Client: The target is a bacterial DUF2185 domain-containing protein: MHSHQFDHWPFADAHNTASFSTTKVVREHLPVLMVSHDADGAWQFLDASTDEPGEALLVCMACMYERDQSLEQIADLPLGWSAWRQEVGGTWERFENPPEDDDEDADSTD

The starting minibinder is: SNIERKNMIIITIGGKNYFIEAEQEGRIVLLYITNLDSKKRKREKLRVTIIGIEDPGDNALEKIARMGLKFFRLKKRLAR

The predicted pose of the binder on its target:
Amino acid sequence: MHSHQFDHWPFADAHNTASFSTTKVVREHLPVLMVSHDADGAWQFLDASTDEPGEALLVCMACMYERDQSLEQIADLPLGWSAWRQEVGGTWERFENPPEDDDEDADSTD
Amino acid sequence: SNIERKNMIIITIGGKNYFIEAEQEGRIVLLYITNLDSKKRKREKLRVTIIGIEDPGDNALEKIARMGLKFFRLKKRLAR
């Protein structure tokens, strides 16, 4: 049983809402540097690794906020938006997620 | 031997159709992902581990598959 108590819960979502993270953040304790609030309402909390993102974990949002309360700074991130920062304590840069219809698998020349 | 839940779903994202077979055993969900719009239709595996959330029930396998598919697509982009 997970019981989380906060003086302040900054997200519109219920604190037991499932969110997505990785073993890099949750188990290896790398900082959350990249956050996505997807168009379907899902949240992702990532360390912004550029080579290996670790393994997928499904965790509650309260678990992520307990780990890093500075996430309140982007709790108002609109649907379909992402936020990135270079380091903990740095300024978040917000940007709209790129369009979903792209050719990310189109490097095939066969 | 002890797959507790299975589901098969089609999810459209990025203009592509993915067939996903989800198998849950305890806190482990294995996703087998096939891009139906690709020529090779390679079936690839992704493991999702559930931490700190009570048993999500049958409806949650679709949510887990959808979230896992987004991670799978991220891994593909990073590998380029």

Consultant: All structures here are computed, so every effect on binding is a prediction, not a measurement.

Client: What does the binder substitution p.Gly68Glu do to binding?

Consultant: Predicted binding becomes far weaker, so the starting design remains the current lead. Gly68, in the binder's helix, just grazes target Phe20. With glutamate, the binder cannot be placed reliably on the target. A larger, charged side chain may not fit beside that aromatic ring.

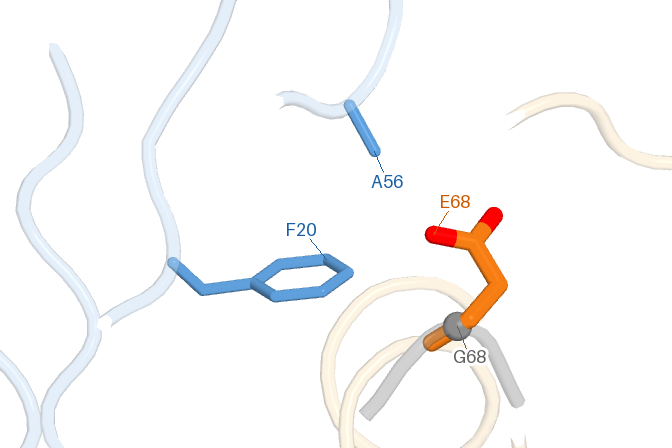
The site of p.Gly68Glu, with the old residue in gray, the new one in orange, and target Phe20 and Ala56 in blue. Throughout, dashed lines are the polar contacts of just the one model drawn; some don't hold up in repeat predictions, and the text doesn't count them.

Client: Would binding suffer with p.Lys70Arg?

Consultant: No, it is predicted to improve greatly, and this becomes the current lead. Lys70, in the helix, forms a salt bridge with target Asp40. Arginine keeps it, adds another to target Glu100, and rests against target Asp38 and Asp40. Its broad guanidinium group probably spans this acidic cluster better, outweighing the salt bridges lost by binder Lys40 and Arg73.

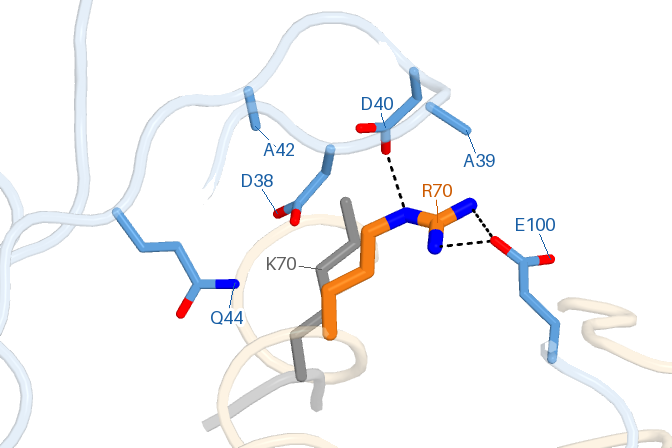
Binder p.Lys70Arg with target Asp38, Asp40 and Glu100.

Client: Is a design combining p.Arg27Lys, p.Lys39Gly, p.Ile53Thr and p.Ala79Ile stronger or weaker than the current lead?

Consultant: Weaker, by prediction, so none is kept. Binder Ile53, in a loop, covers target Ala18, Leu58, Val59 and Cys60, and threonine gives up that patch. Binder loop positions 27 and 39 make no stable contact either way, while helix position 79 only brushes the target. Lost hydrophobic packing is a plausible cause, but no substitution is tested alone.

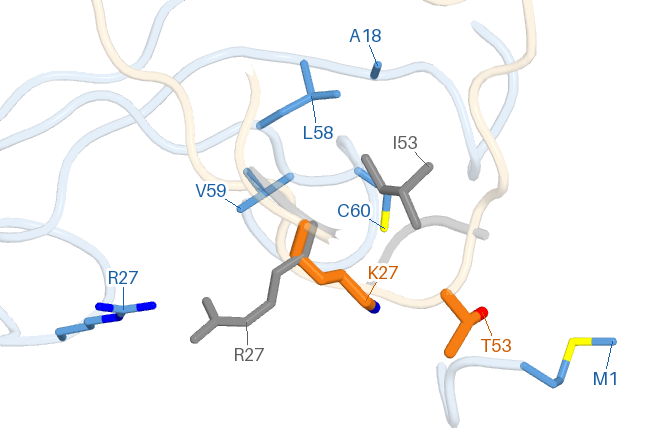
Binder p.Ile53Thr and p.Arg27Lys, with target residues including Ala18, Leu58, Val59 and Cys60.

Client: What consequence does p.Asp37Asn have?

Consultant: Essentially none for predicted binding, and the current lead stays. Neither residue engages the target from this loop, so the charge appears dispensable.

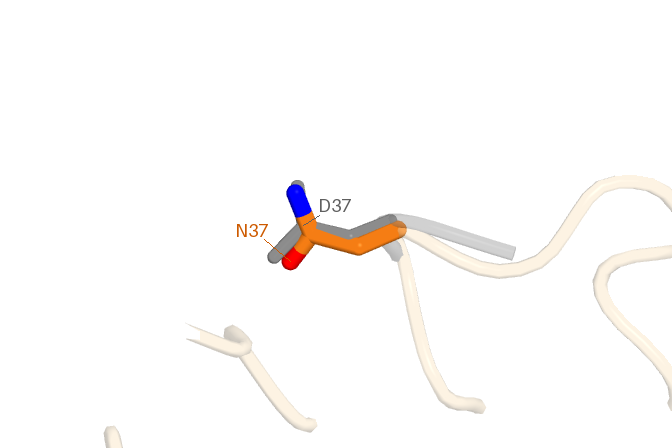
Binder p.Asp37Asn, with no target residue near enough to draw.

Client: Would p.Ile51Val hurt binding?

Consultant: No, it is expected to hold steady, though the substitution is not adopted. Both loop residues lie against target Leu57 and form a backbone hydrogen bond with target Leu58, and valine also meets target Val59. A similar branched side chain seems sufficient to preserve the backbone pairing.

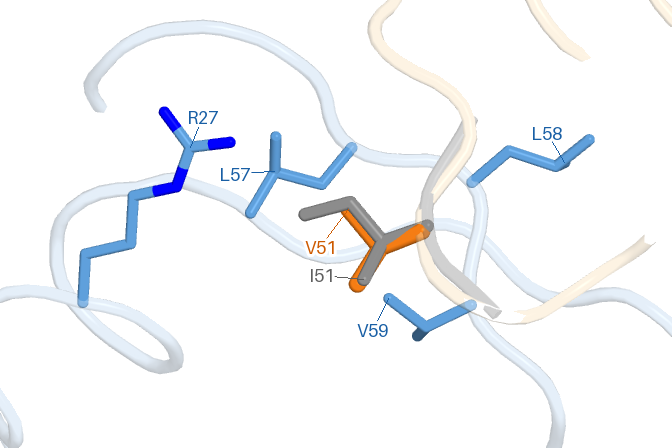
Binder p.Ile51Val beside target Leu57, Leu58 and Val59.

Client: Does p.Lys76Phe make a stronger or weaker binder?

Consultant: A weaker one in the predictions, so lysine stays. From the helix, Lys76 lightly touches target Glu104 and Asp107, whereas phenylalanine finds no lasting partner. Loose attraction to the target's acidic tail may be what is lost.

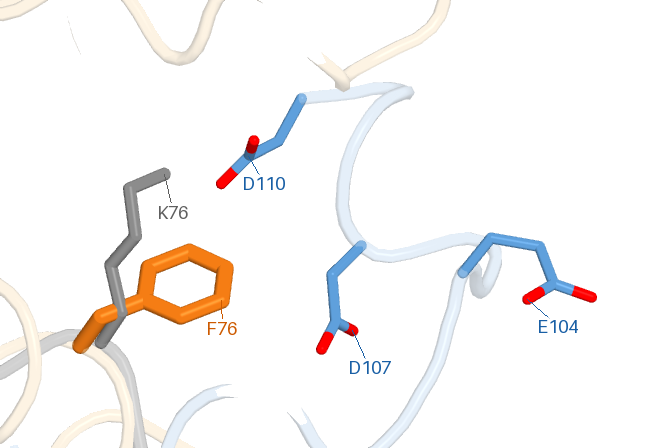
Binder p.Lys76Phe with target Glu104, Asp107 and Asp110.

Client: How does p.Leu78Ser affect binding?

Consultant: Modelled binding weakens sharply, and leucine is retained. This helix residue skims target Met34, Leu46 and Asp51, and serine loses those contacts. Binder Leu74 also parts from target Leu46, and binder Phe71 from target Gln44. Despite its light contact, leucine may help seat this stretch of helix.

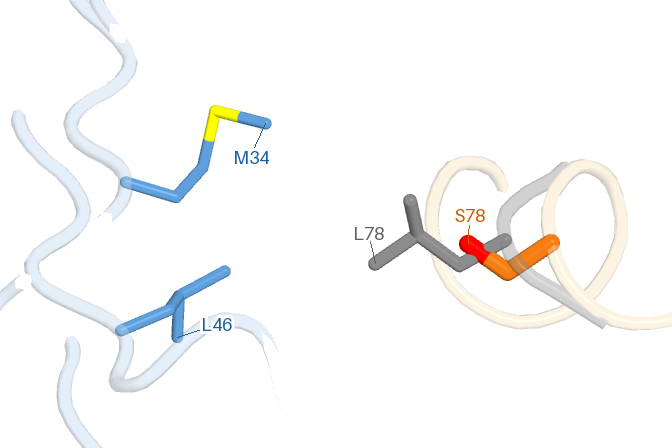
Binder p.Leu78Ser near target Met34 and Leu46.

Client: If p.Ser38Pro were made, would binding suffer?

Consultant: Yes, it is predicted to, so serine stays. Neither loop residue has a stable target contact, so the contacts leave this unexplained. Proline might force an unsuitable loop shape.

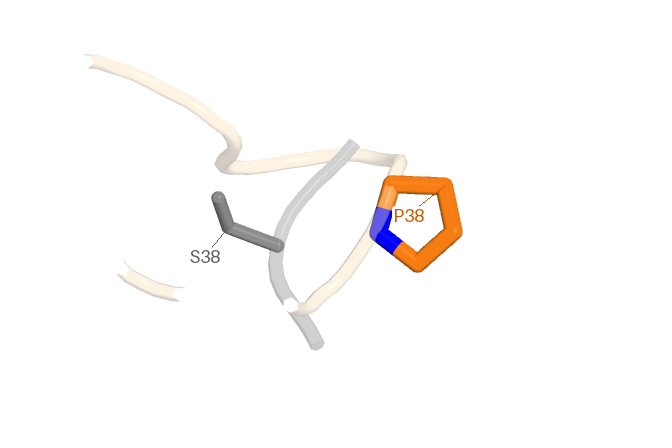
Binder p.Ser38Pro, with the old binder overlaid on the new pose and no target residue within drawing range.

Client: Is the p.Ile64Trp design stronger or weaker than the current lead?

Consultant: Weaker as modelled, and it is set aside. Both side chains reach from the helix to target Leu58, and binder Val48 even gains contacts with target Ala56, Leu57 and Leu58. The contacts show no clear cause, although the bulky indole may fit less comfortably.

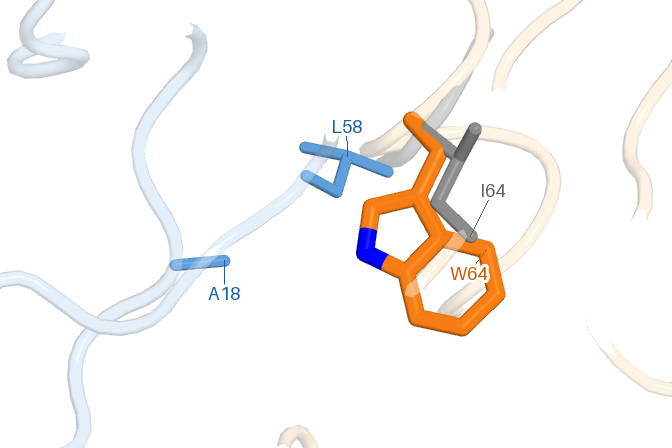
Binder p.Ile64Trp beside target Ala18 and Leu58.

Client: What happens with p.Gly14Tyr, p.Ser38Phe, p.Arg66Tyr and p.Arg77Lys together?

Consultant: Predicted binding becomes much weaker, and all are dropped. In the binder's loops, Tyr14 leans on target Glu100, which glycine only grazes, and Phe38 newly reaches target Glu104 and Ser108. In its helix, position 66 loses a faint contact with target Asp40, while position 77 still meets target Pro98. Target Glu100 trades binder Ile13 and Arg70 for Arg73. That rearrangement may be costly, but this design cannot single out a substitution.

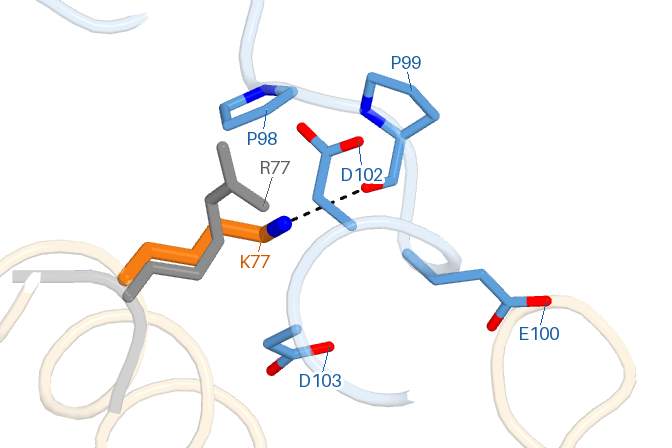
Binder p.Arg77Lys within the combined design, with target Pro98, Pro99, Glu100, Asp102 and Asp103.

Client: Would binding suffer with p.Arg77Lys alone?

Consultant: Yes, severely, according to the prediction, so Arg77 stays. Arginine lies against target Pro98, whereas lysine instead forms a salt bridge with target Asp103. Charge alone seems insufficient, and the flat guanidinium may suit the proline ring better. This substitution could account for the previous loss, although lysine still touches Pro98 there.

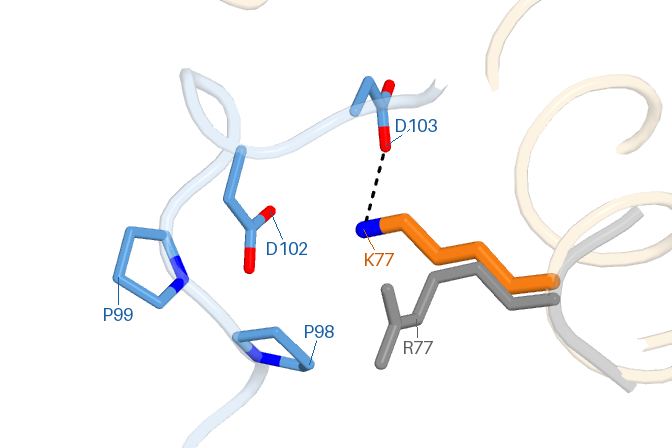
Binder p.Arg77Lys with target Pro98, Pro99, Asp102 and Asp103.

Client: Is the p.Lys40Thr design stronger or weaker?

Consultant: Neither; it is predicted to be about on par and is not kept. Binder Lys40, in a loop, pairs with target Asp110 in the starting design, but that bridge is already absent in the current lead. Threonine makes no stable contact either.

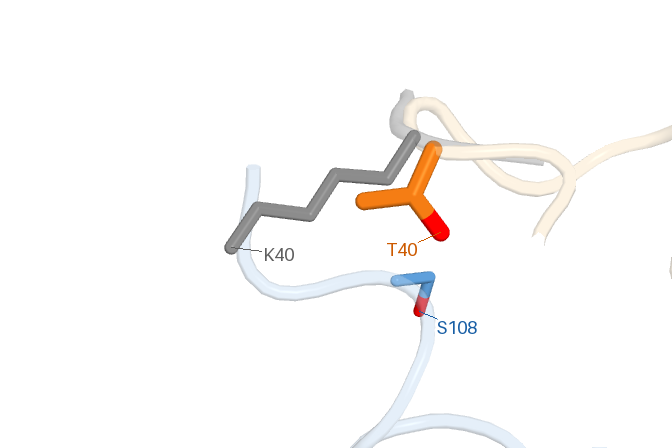
Binder p.Lys40Thr with target Ser108.

Client: What does p.Glu54Pro do to binding?

Consultant: Computed binding becomes stronger, making this the current lead. Binder Glu54 has no steady partner, but proline settles onto target Ala18, Leu58, Val59 and Cys60. In the same loop, binder Ile53 releases target Leu58 and binder Ile51 gains target Val59. The nonpolar ring probably suits this hydrophobic patch and may also stiffen the loop.

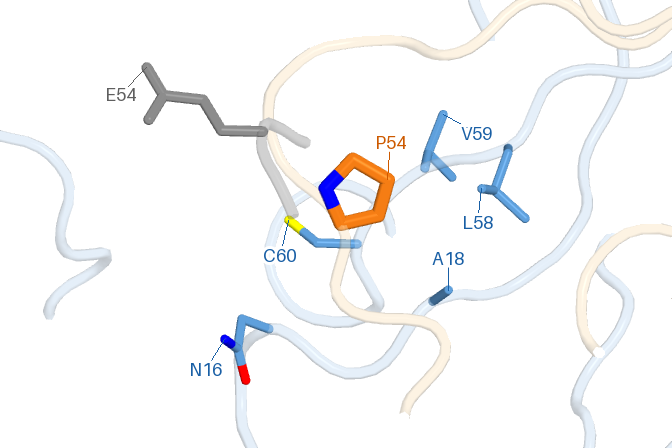
Binder p.Glu54Pro, with the old binder overlaid on the new pose, beside target Asn16, Ala18, Leu58, Val59 and Cys60.

Client: Would combining p.Asn7Leu, p.Lys16Glu, p.Pro56Leu and p.Met67Arg harm binding?

Consultant: No, predicted binding improves, and all four enter the current lead. In the binder's helix, Arg67 keeps methionine's contacts with target Phe20 and Ala42, gives up target Ser19 and Leu58, and adds a salt bridge to target Asp40. Binder Leu56, in a loop, extends proline's contact with target Ala18 to Leu58.

On the binder's strands, position 7 remains out of contact, and Glu16 loses lysine's contacts with target Asp102 and Asp103. Binder Gly14 gains a backbone hydrogen bond with target Glu100. The new bridge and loop packing may both help, but their contributions are not separated.

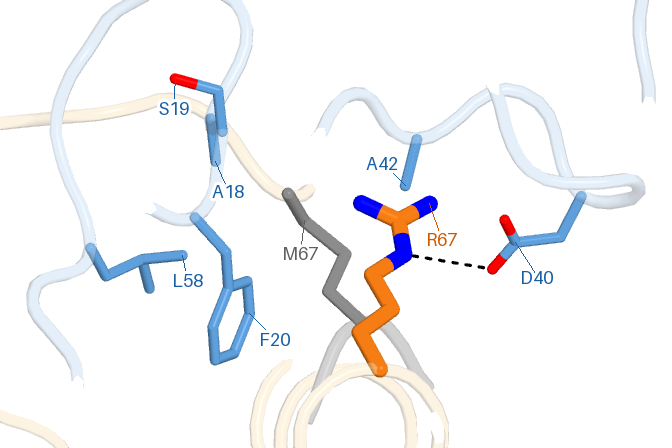
Binder p.Met67Arg with target Ser19, Phe20, Asp40, Ala42 and Leu58.

Client: Is the p.Arg67Leu design stronger or weaker than the current lead?

Consultant: Far weaker by prediction, so arginine stays. Leucine still touches target Phe20 and Ala42 but cannot form the salt bridge with target Asp40. The bond between binder Gly14 and target Glu100 also disappears. This suggests that, in this design, position 67 needs both a long stem for packing and a positive tip.

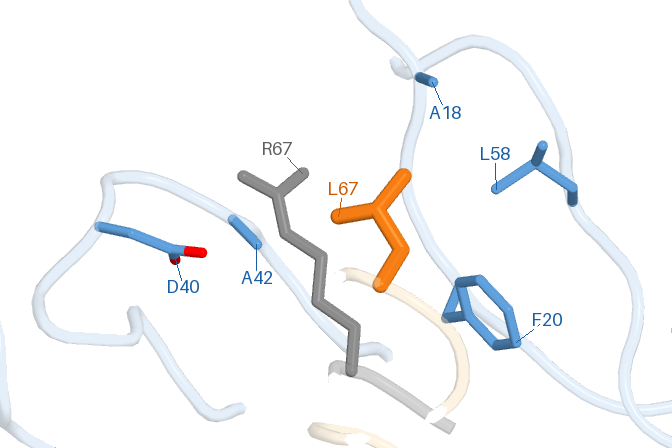
Binder p.Arg67Leu beside target Phe20, Asp40 and Ala42.

Client: What effect does p.Met8His have?

Consultant: Predicted binding is about unchanged, and methionine is retained. This position in the binder's first strand has no lasting target contact with either side chain.

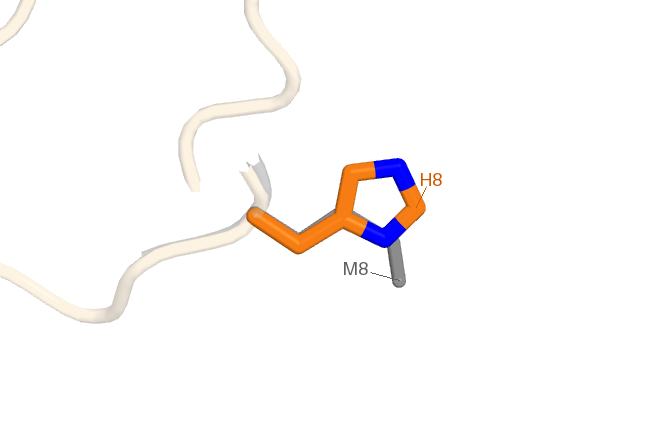
Binder p.Met8His, with no target residue close enough to show.

Client: Would binding suffer with p.Phe71Ser?

Consultant: Yes, a large loss is predicted, so Phe71 stays. Its ring extends from the helix to target Phe20, Thr22, Leu46, Glu55 and Ala56, and serine keeps only Phe20. Binder Leu46 also loses target Gly54 and Glu55. The small polar side chain probably leaves a hollow in the middle of the interface.

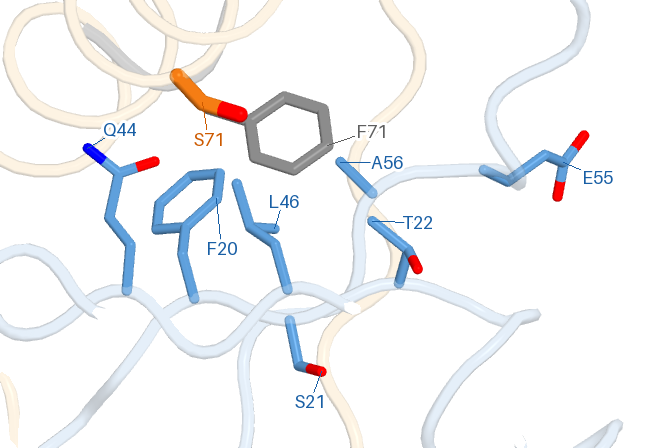
Binder p.Phe71Ser among target Phe20, Thr22, Leu46, Glu55 and Ala56.

Client: Does p.Thr12His give a stronger or weaker binder?

Consultant: Neither; modelled binding is about level, and threonine stays. From the first strand, Thr12 grazes target Glu100 and Asp101, while histidine rests on target Asp103. Changing partners along this acidic stretch apparently adds little.

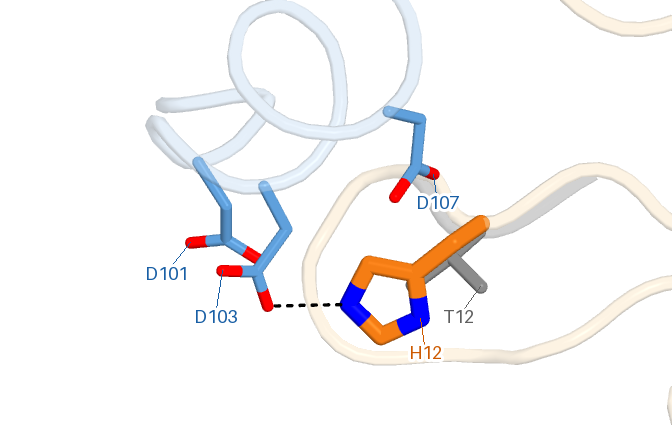
Binder p.Thr12His with target Asp101, Asp103 and Asp107.

Client: Which design is best overall?

Consultant: The one carrying p.Asn7Leu, p.Lys16Glu, p.Glu54Pro, p.Pro56Leu, p.Met67Arg and p.Lys70Arg. Its interface is modelled with confidence, and it is predicted to bind far better than the starting design.

Its sequence is: SNIERKLMIIITIGGENYFIEAEQEGRIVLLYITNLDSKKRKREKLRVTIIGIPDLGDNALEKIARRGLRFFRLKKRLAR

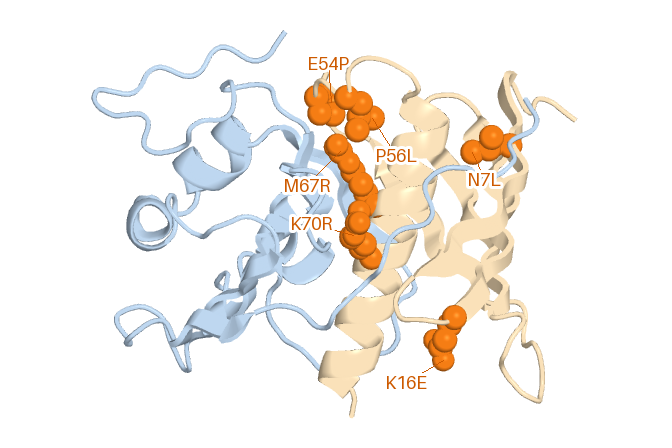
The whole final complex, with the target in pale blue, the binder in pale orange, and side chains that differ from the start as orange spheres.

Client: What does this target want from a binder?

Consultant: The predictions favor a helix that combines hydrophobic packing with well-placed arginines. Binder Phe71 supplies a large ring between target Phe20, Leu46 and Ala56, with isoleucine at binder position 64 and leucine at 78 in support. Binder Arg67 and Arg70 pair with target Asp40, Arg70 also reaches target Glu100, and binder Arg77 lies against target Pro98.

They also favor backbone pairing of binder Arg47, Thr49 and Ile51 with target Gly54, Ala56 and Leu58, followed by nonpolar loop residues, such as binder Pro54, over target Ala18 and Leu58 to Cys60.

On the binder, they argue against glutamate at 68, serine at 71 or 78, tryptophan at 64, leucine at 67, phenylalanine at 76 and proline at 38. At positions 70 and 77, lysine is predicted to be a poor stand-in for arginine despite having the same charge.